# Designing a binder for the KTSC domain: what each change teaches

The target is a KTSC domain-containing protein from the bacterium Tepidibacter. The binder is an 82-residue minibinder.

Target sequence: MIRKNINSSSIFSLGYDSENKMLEIQFDSGEIYRHLNVPERVYEKMLDSEFVGYYINYNIRNNYPCVKVR

Starting binder sequence: SRRRYERLLRMSKEELRRLADRVEAEARRTGKGEPEMVRDVRSSLLALADGDASKYPSWVRSEADFRDLLDFIAAFVERVLQ

In silico complex, binder last:
């Protein structure tokens, strides 16, 4: 899983597992959430967004179930 | 982390409305910001001006969500008006 640091006030890094279609979000708090069934095209679109936090809140949180990992 | 949105919280109702109009006009003129984001930022600034939490985006359900909203608005405004 390749991790990317994001210019966001609350998000520290993102990871994506294309085999399992899993998006992992690490927050500055240290909390880590995994969003399931995230298509690679959605992940790519998220990375292309000028405001990744906005994209996550509007498009990821409501459409892809998540579990808290830590 | 430092809260860049504190100025928004100190603005008057009328200042927030003028900001919403200014952001929309500048985004239209320059092409900065996706139209969907411009609409959401304008709507949120007006909701903040009205003091009406029911008009915030549906994902805003907690105090932490509200801080995320304000941070986004501040960053977007900075991007568009720079």
């Amino acid at each position: 899983m390749i991790r990317k640091n994001i210019n966001s006030s609350s998000i520290f890094s993102l990871g994506y597992d294309s085999e399992n279609k899993m998006l992992e979000i690490q927050f500055d708090s240290g909390e880590i959430y995994r969003h399931l069934n995230v298509p690679e095209r959605v992940y790519e679109k998220m990375l292309d967004s000028e405001f990744v936090g906005y994209y996550i809140n509007y498009n990821i949180r409501n459409n892809y179930p998540c579990v808290k990992v830590r | 982390s430092r809260r860049r949105y504190e100025r928004l919280l100190r603005m008057s109702k009328e200042e927030l409305r003028r900001l919403a109009d200014r952001v929309e006009a500048e985004a239209r003129r320059t092409g900065k910001g996706e139209p969907e984001m411009v609409r959401d930022v304008r709507s949120s600034l007006l909701a903040l001006a009205d003091g009406d939490a029911s008009k915030y985006p549906s994902w805003v359900r907690s105090e932490a969500d509200f801080r995320d909203l304000l941070d986004f608005i501040a960053a977007f405004v900075e991007r568009v008006l720079q």

The site on the target combines a helix (Gly53, Tyr54, Asn57, Tyr58, Arg61, Asn62) with nearby loops (Asn7 to Ser10, Asp28, Glu50, Phe51). It offers three aromatic rings, a strip of small polar residues and a few charges.

The starting binder meets the rings with Met37, Phe72 and Phe76. Its Asp40 hydrogen-bonds to target Tyr54 and Tyr58, its Asp65 pairs with target Arg61, and its Arg79 pairs with target Glu50.

Each round changes the best design so far, the baseline. Everything here, structures and outcomes alike, is computed; nothing has been measured at the bench.

## S58T and F76L

Real talk, are S58T and F76L bad news for binding? In the binder, Ser58 sits in a loop, just brushing target Asn62, while Phe76 on helix 4 packs against target Phe51.

Yes, predicted binding suffers, and the baseline stays. The model finds no placement it trusts, so there are no new contacts to read. Leucine is greasy but lacks phenylalanine's flat ring, which may matter beside Phe51.

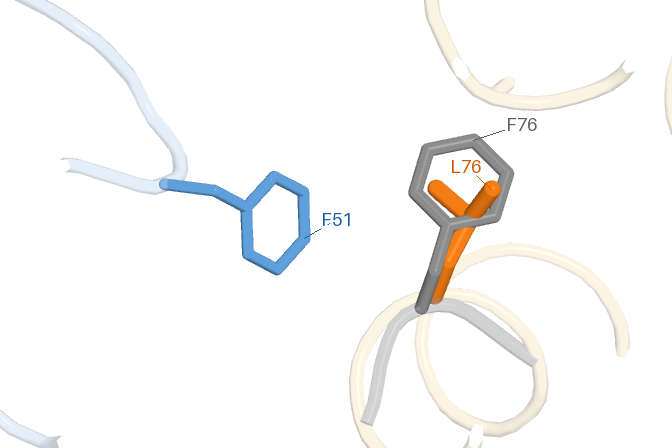
Close-up of F76L, with the old side chain in gray, the new one in orange and target Phe51 in blue. The close-ups each come from a single predicted structure, whose polar contacts are dashed; a bond that most other predictions lack is treated as absent in the text.

## E36V and M37V

Do E36V and M37V impair binding of this binder to the target? Both positions are on helix 3. Glu36 only grazes target Tyr54, while Met37 packs on target Phe51 and Tyr54.

Yes, predicted binding is badly impaired, and the baseline stays. No reliable pose emerges. Valine is shorter than methionine, so it probably fills less of the space between those two rings.

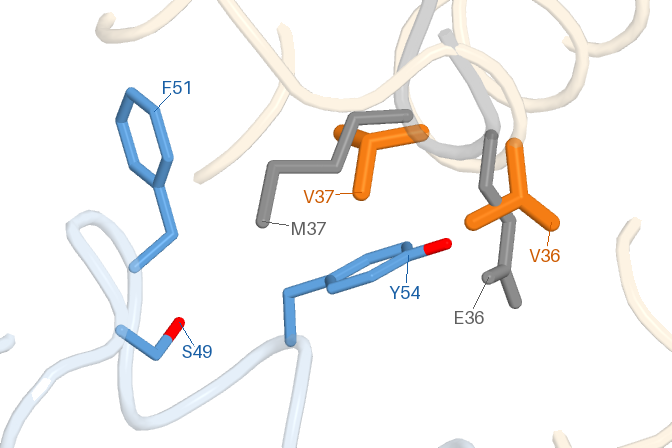
Close-up of M37V and E36V near target Ser49, Phe51 and Tyr54.

## E36N and F72A

Do E36N and F72A raise binding? Glu36 is again the helix 3 residue at the edge of target Tyr54. Phe72, on the binder's helix 4, packs on target Phe51 and Tyr54.

They don't; they lower it sharply, by prediction. The baseline is unchanged, and the complex has no dependable pose. Alanine removes the whole ring at 72, a likely loss of greasy contact.

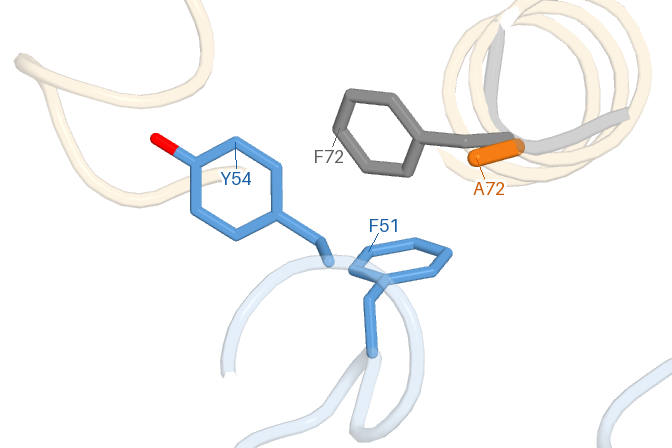
Close-up of F72A near target Phe51 and Tyr54.

## M37L and D71Y

Do M37L and D71Y favor or disfavor binding to the target? Met37 touches target Phe51 and Tyr54. Asp71, on the binder's helix 4, hydrogen-bonds to target Ser9 and packs against it.

They strongly disfavor it in the prediction, so the baseline holds. Again the model can't settle the complex. Leucine is about as greasy as methionine, so bulky Tyr71 near small Ser9 is one suspect, but the pair can't be separated.

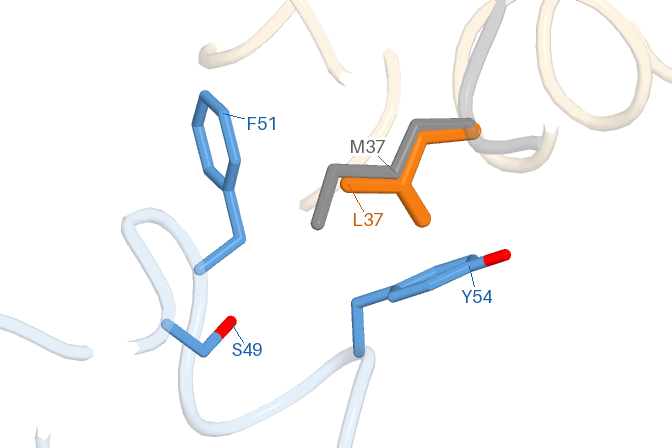
Close-up of M37L near target Ser49, Phe51 and Tyr54.

## E36F and D71H

Real talk, are E36F and D71H bad news for binding? The outgoing Glu36 barely reaches target Tyr54, and the outgoing Asp71 holds target Ser9 by a hydrogen bond.

No, good news: predicted binding rises, and both changes join the baseline. Phe36 now packs on target Tyr54 and Tyr58, while His71 only skims Ser9. Binder Trp59 gains Tyr54, though Asp40 and Pro57 let go of Tyr58. An aromatic side chain plausibly suits this tyrosine-rich patch better than a charged one.

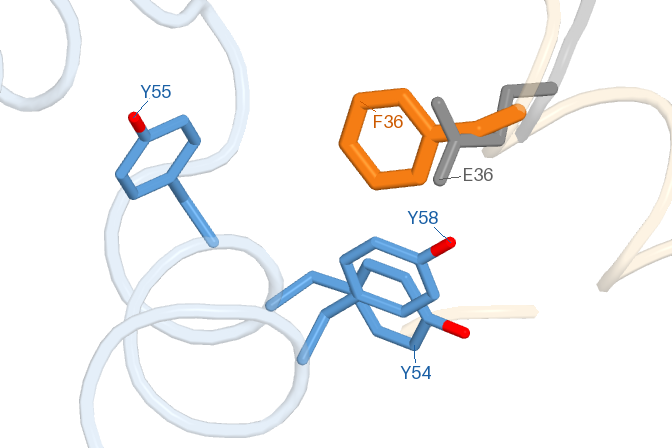
Close-up of E36F near target Tyr54, Tyr55 and Tyr58.

## D40E and H71L

Do D40E and H71L impair binding of this binder to the target? Asp40, on helix 3, hydrogen-bonds to target Tyr54 and packs on it. His71 sits lightly beside target Ser9.

Yes, predicted binding is heavily impaired, and the baseline stays. No trustworthy pose remains. Glutamate keeps the charge but is longer, so the spot beside Tyr54 may be sensitive to length; greasy Leu71 near a serine could also contribute.

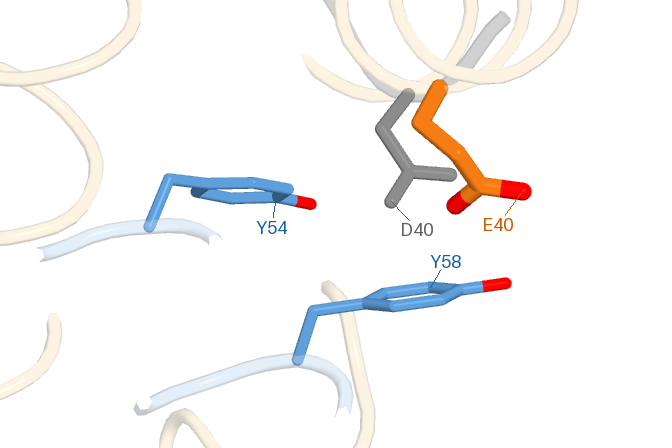
Close-up of D40E near target Tyr54 and Tyr58.

## S58Y and D68E

Do S58Y and D68E raise binding? Binder Ser58 has only a faint touch on target Asn62. Asp68, on helix 4, lies at the margin of target Ser9 and Asn57.

They do, by prediction, and both are carried forward. The pose shifts. Binder Tyr58 now packs on target Tyr58, and Glu68 hydrogen-bonds to target Ser8 and Ser9 while packing on Ser8 and Gly53. Asp40 regains Tyr58, but Glu34 loses Ser49. Glutamate's extra length probably helps it reach the serines.

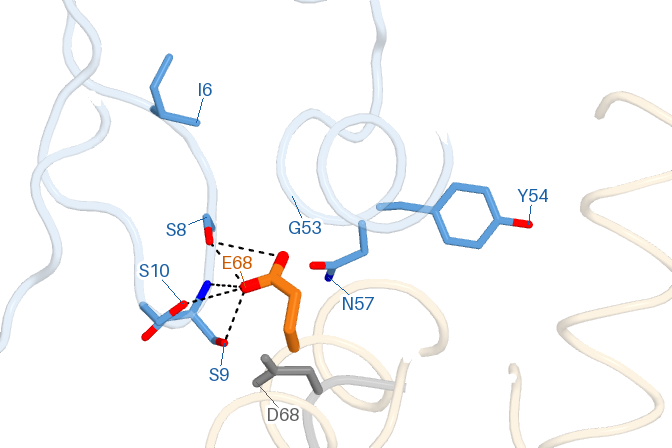
Close-up of D68E near target Ile6, Ser8, Ser9, Ser10, Gly53, Tyr54 and Asn57.

## A75G and R79K

Do A75G and R79K favor or disfavor binding to the target? Both are on the binder's helix 4. Ala75 packs on target Phe51, and Arg79 forms a salt bridge with target Glu50.

They favor it, by a large predicted margin, and both enter the baseline. Yet the contacts hardly improve: Gly75 just grazes Phe51, Lys79 keeps the salt bridge, and Phe36 lets go of Tyr54. Nothing in the listed contacts explains the size of the gain.

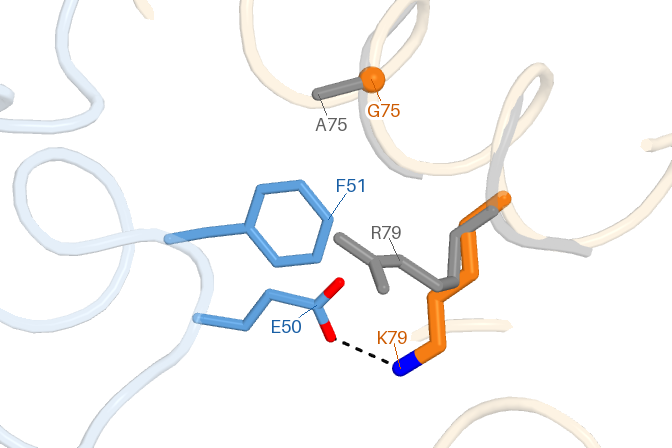
Close-up of R79K and A75G near target Glu50 and Phe51.

## R2L and K79N

Real talk, are R2L and K79N bad news for binding? By now Arg2, on the binder's helix 1, pairs with target Asp28 and hydrogen-bonds to the backbone of target Ser9. Lys79 pairs with target Glu50.

Yes, predicted binding suffers greatly, and the baseline stays. The pose is no longer reliable. Each change removes a positive charge facing a target acid, which is a likely cost.

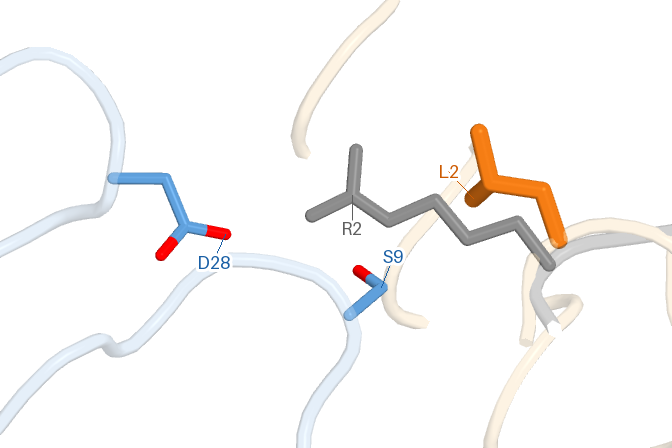
Close-up of R2L near target Ser9 and Asp28.

## R2A and F72M

Do R2A and F72M impair binding of this binder to the target? Arg2 holds target Asp28 and Ser9, and Phe72 packs on target Phe51 and Tyr54.

Yes, predicted binding is severely impaired, and the baseline is kept. The binder lands in a different pose, where Ala2 has no lasting contact and Met72 leans on target Tyr54, Asn57 and Tyr58 instead of Phe51. Losing Arg2's charge probably hurts, though Met72 may share the blame.

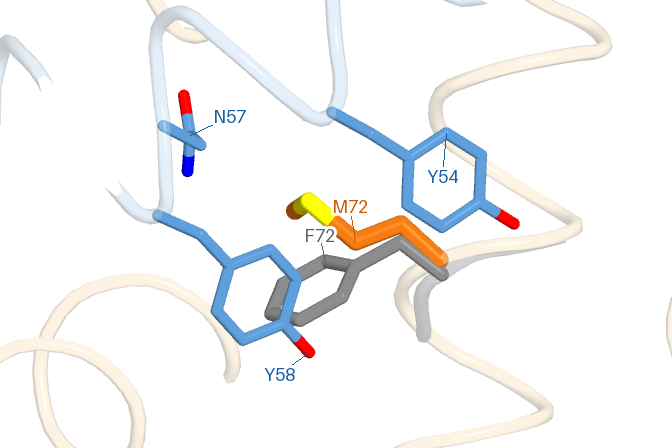
Close-up of F72M near target Tyr54, Asn57 and Tyr58.

## F36R and W59P

Do F36R and W59P raise binding? Phe36 packs on target Tyr58. Trp59, in a binder loop, covers target Tyr54, Asn57 and Tyr58, and its backbone hydrogen-bonds to target Arg61.

They don't; they lower it, by prediction, and the baseline stands. Arg36 still packs on Tyr58, but Pro59 keeps only the backbone bond. Arg2 also loses both its partners. Giving up tryptophan's broad aromatic surface is a plausible cause.

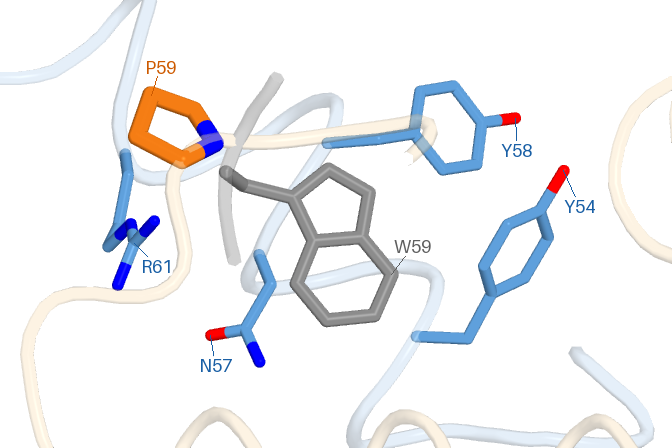
Close-up of W59P near target Tyr54, Asn57, Tyr58 and Arg61.

## F36N and G75F

Do F36N and G75F favor or disfavor binding to the target? Phe36 rests on target Tyr58, while Gly75 scarcely meets target Phe51.

They disfavor it, the model predicts, so neither is kept. Phe75 does pack on Phe51, but Asn36 manages only a glancing touch on Tyr54, and Arg2 loses its bond to Ser9. Small, polar asparagine probably makes a poor stand-in for a ring here.

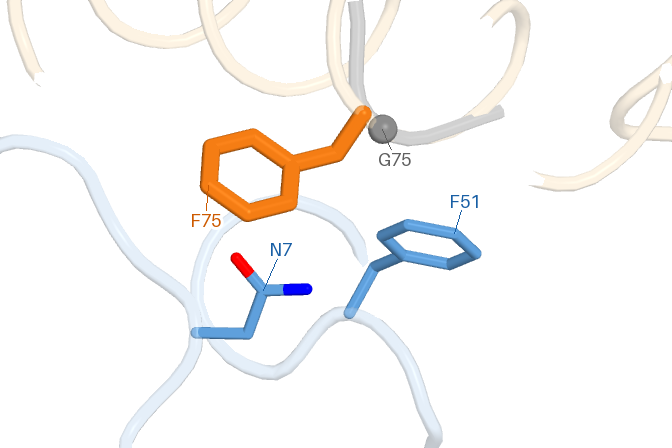
Close-up of G75F near target Asn7 and Phe51.

## F36K and H71D

Real talk, are F36K and H71D bad news for binding? Phe36 packs on target Tyr58. His71 has by now settled in, hydrogen-bonding to target Asn7 and the backbone of Ser8 and packing on Ser8 and Ser9.

Yes, predicted binding drops a long way, and the baseline remains. Lys36 hydrogen-bonds to Tyr54, but Asp71 reaches only Ser9, and Arg2 loses Asp28 and Ser9. The smaller aspartate likely covers less of the polar loop than histidine.

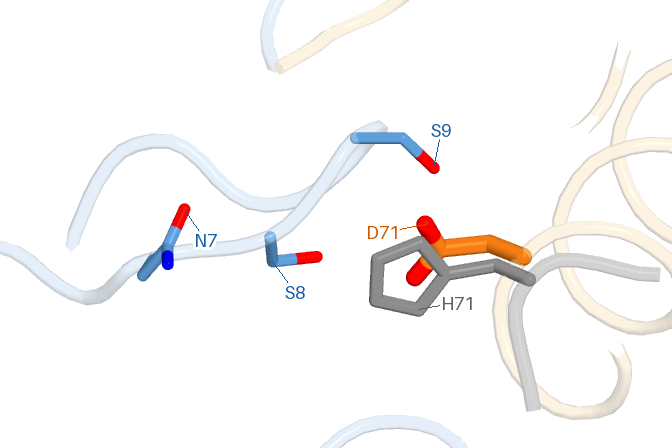
Close-up of H71D near target Asn7, Ser8 and Ser9.

## R61E and E68D

Do R61E and E68D impair binding of this binder to the target? Binder Arg61, in a loop, sits near target Arg61, like charge beside like. Glu68 hydrogen-bonds to target Ser8 and Ser9.

Yes, predicted binding is strongly impaired, and the baseline holds. No firm pose survives. Opposite charges at 61 might have been expected to help, so shortening Glu68 is a candidate cause, but this round can't isolate it.

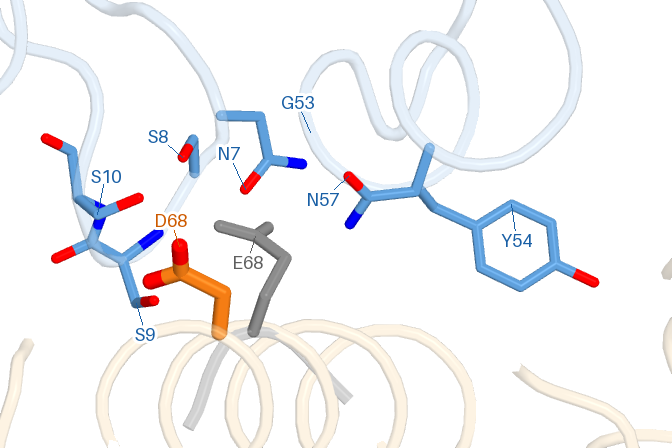
Close-up of E68D near target Asn7 to Ser10, Gly53, Tyr54 and Asn57.

## E68D and F76L

Do E68D and F76L raise binding? Glu68 is the binder's hold on target Ser8 and Ser9, and Phe76 packs on target Phe51.

They don't; predicted binding falls far, and the baseline stays. Once more the pose is unreliable. A shorter acid at 68 and a lost ring at 76 are both reasonable suspects.

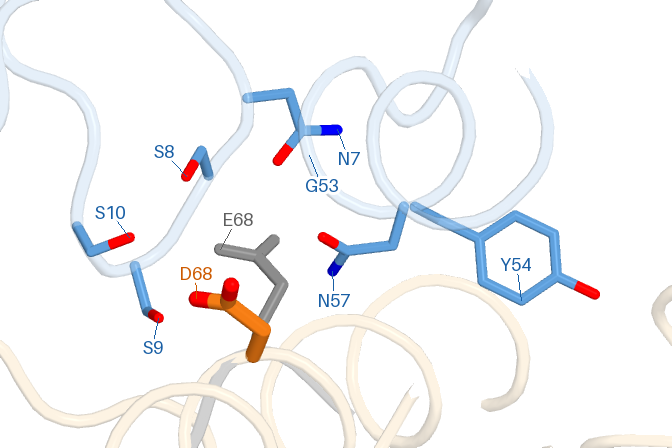
Close-up of E68D near target Asn7 to Ser10, Gly53, Tyr54 and Asn57.

## F36V and D40G

Do F36V and D40G favor or disfavor binding to the target? Phe36 packs on target Tyr58, and Asp40 hydrogen-bonds to both target Tyr54 and Tyr58.

They strongly disfavor it in the prediction, leaving the baseline in place. The pose shifts. Val36 still touches Tyr58, but Gly40 has only a backbone hydrogen bond to Tyr54. Glu34 gains contacts with Ser49 and Glu50, while Arg2 loses its own. Glycine has no side chain to replace aspartate's, a probable cost.

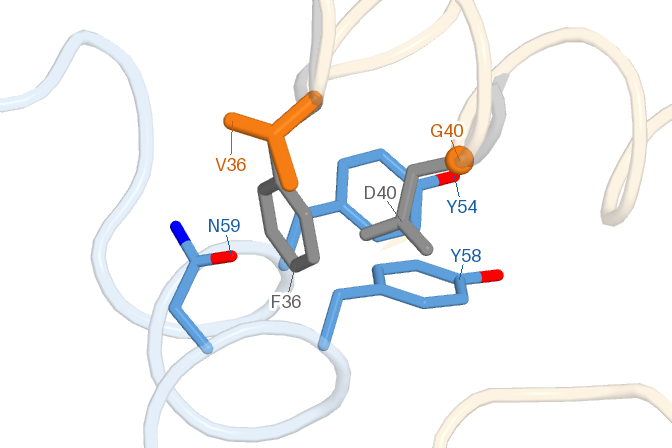
Close-up of D40G and F36V near target Tyr54, Tyr58 and Asn59.

## E68L and F72H

Real talk, are E68L and F72H bad news for binding? Glu68 bonds with target Ser8 and Ser9, and Phe72 packs on target Phe51 and Tyr54.

Yes, predicted binding suffers severely, and the baseline is final. The model offers no credible pose. Leucine can't hydrogen-bond to the serines through its side chain, and histidine is more polar than phenylalanine, so either could be costly.

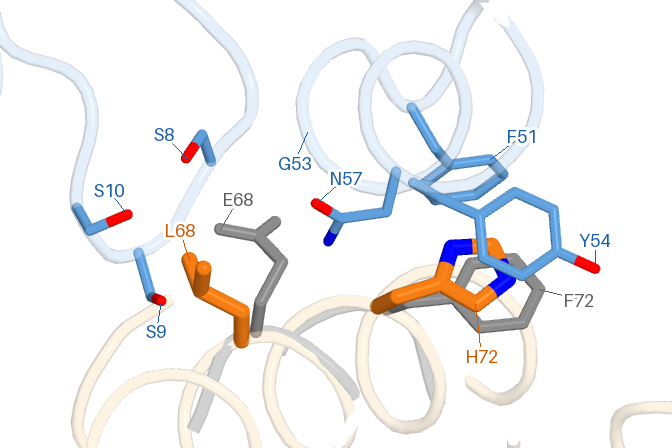
Close-up of E68L and F72H near target Ser8 to Ser10, Phe51, Gly53, Tyr54 and Asn57.

## The best design

The best design carries E36F, S58Y, D68E, D71H, A75G and R79K, and its predicted binding is far better than the starting binder's.

Final binder sequence: SRRRYERLLRMSKEELRRLADRVEAEARRTGKGEPFMVRDVRSSLLALADGDASKYPYWVRSEADFRELLHFIAGFVEKVLQ

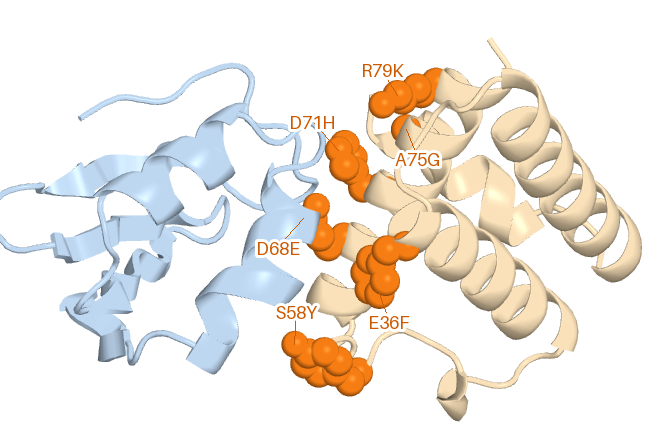
The whole complex, with the target in pale blue, the binder in pale orange and the changed side chains as orange spheres.

## What this target wants from a binder

Every round paired two changes, so these lessons are what the predictions favor, not proof about single residues.

For target Phe51 and Tyr54, they favor keeping Met37, Phe72 and Phe76. Every substitute tried there, greasy or polar, came with a loss. Phe36, Tyr58 and Trp59 extend the aromatic surface toward target Tyr58. At 36, contact alone isn't enough: arginine and valine still touched that tyrosine in losing designs.

For the target's serine loop, a long acid at 68 and histidine at 71 look best in the final setting. Asp40 suits the two tyrosines; neither a longer acid nor glycine held up.

For charge, the predictions favor a positive residue at 2 facing target Asp28 and at 79 facing Glu50, with Asp65 left to pair with target Arg61. Glycine at 75 belongs to the best design, though the contacts don't say why.

What to avoid: trimming the rings, neutralizing positions 2 and 79, and shortening Glu68. Binder Arg61 sits by a like charge, yet the one attempt to reverse it, alongside E68D, failed in the model, so that question stays open.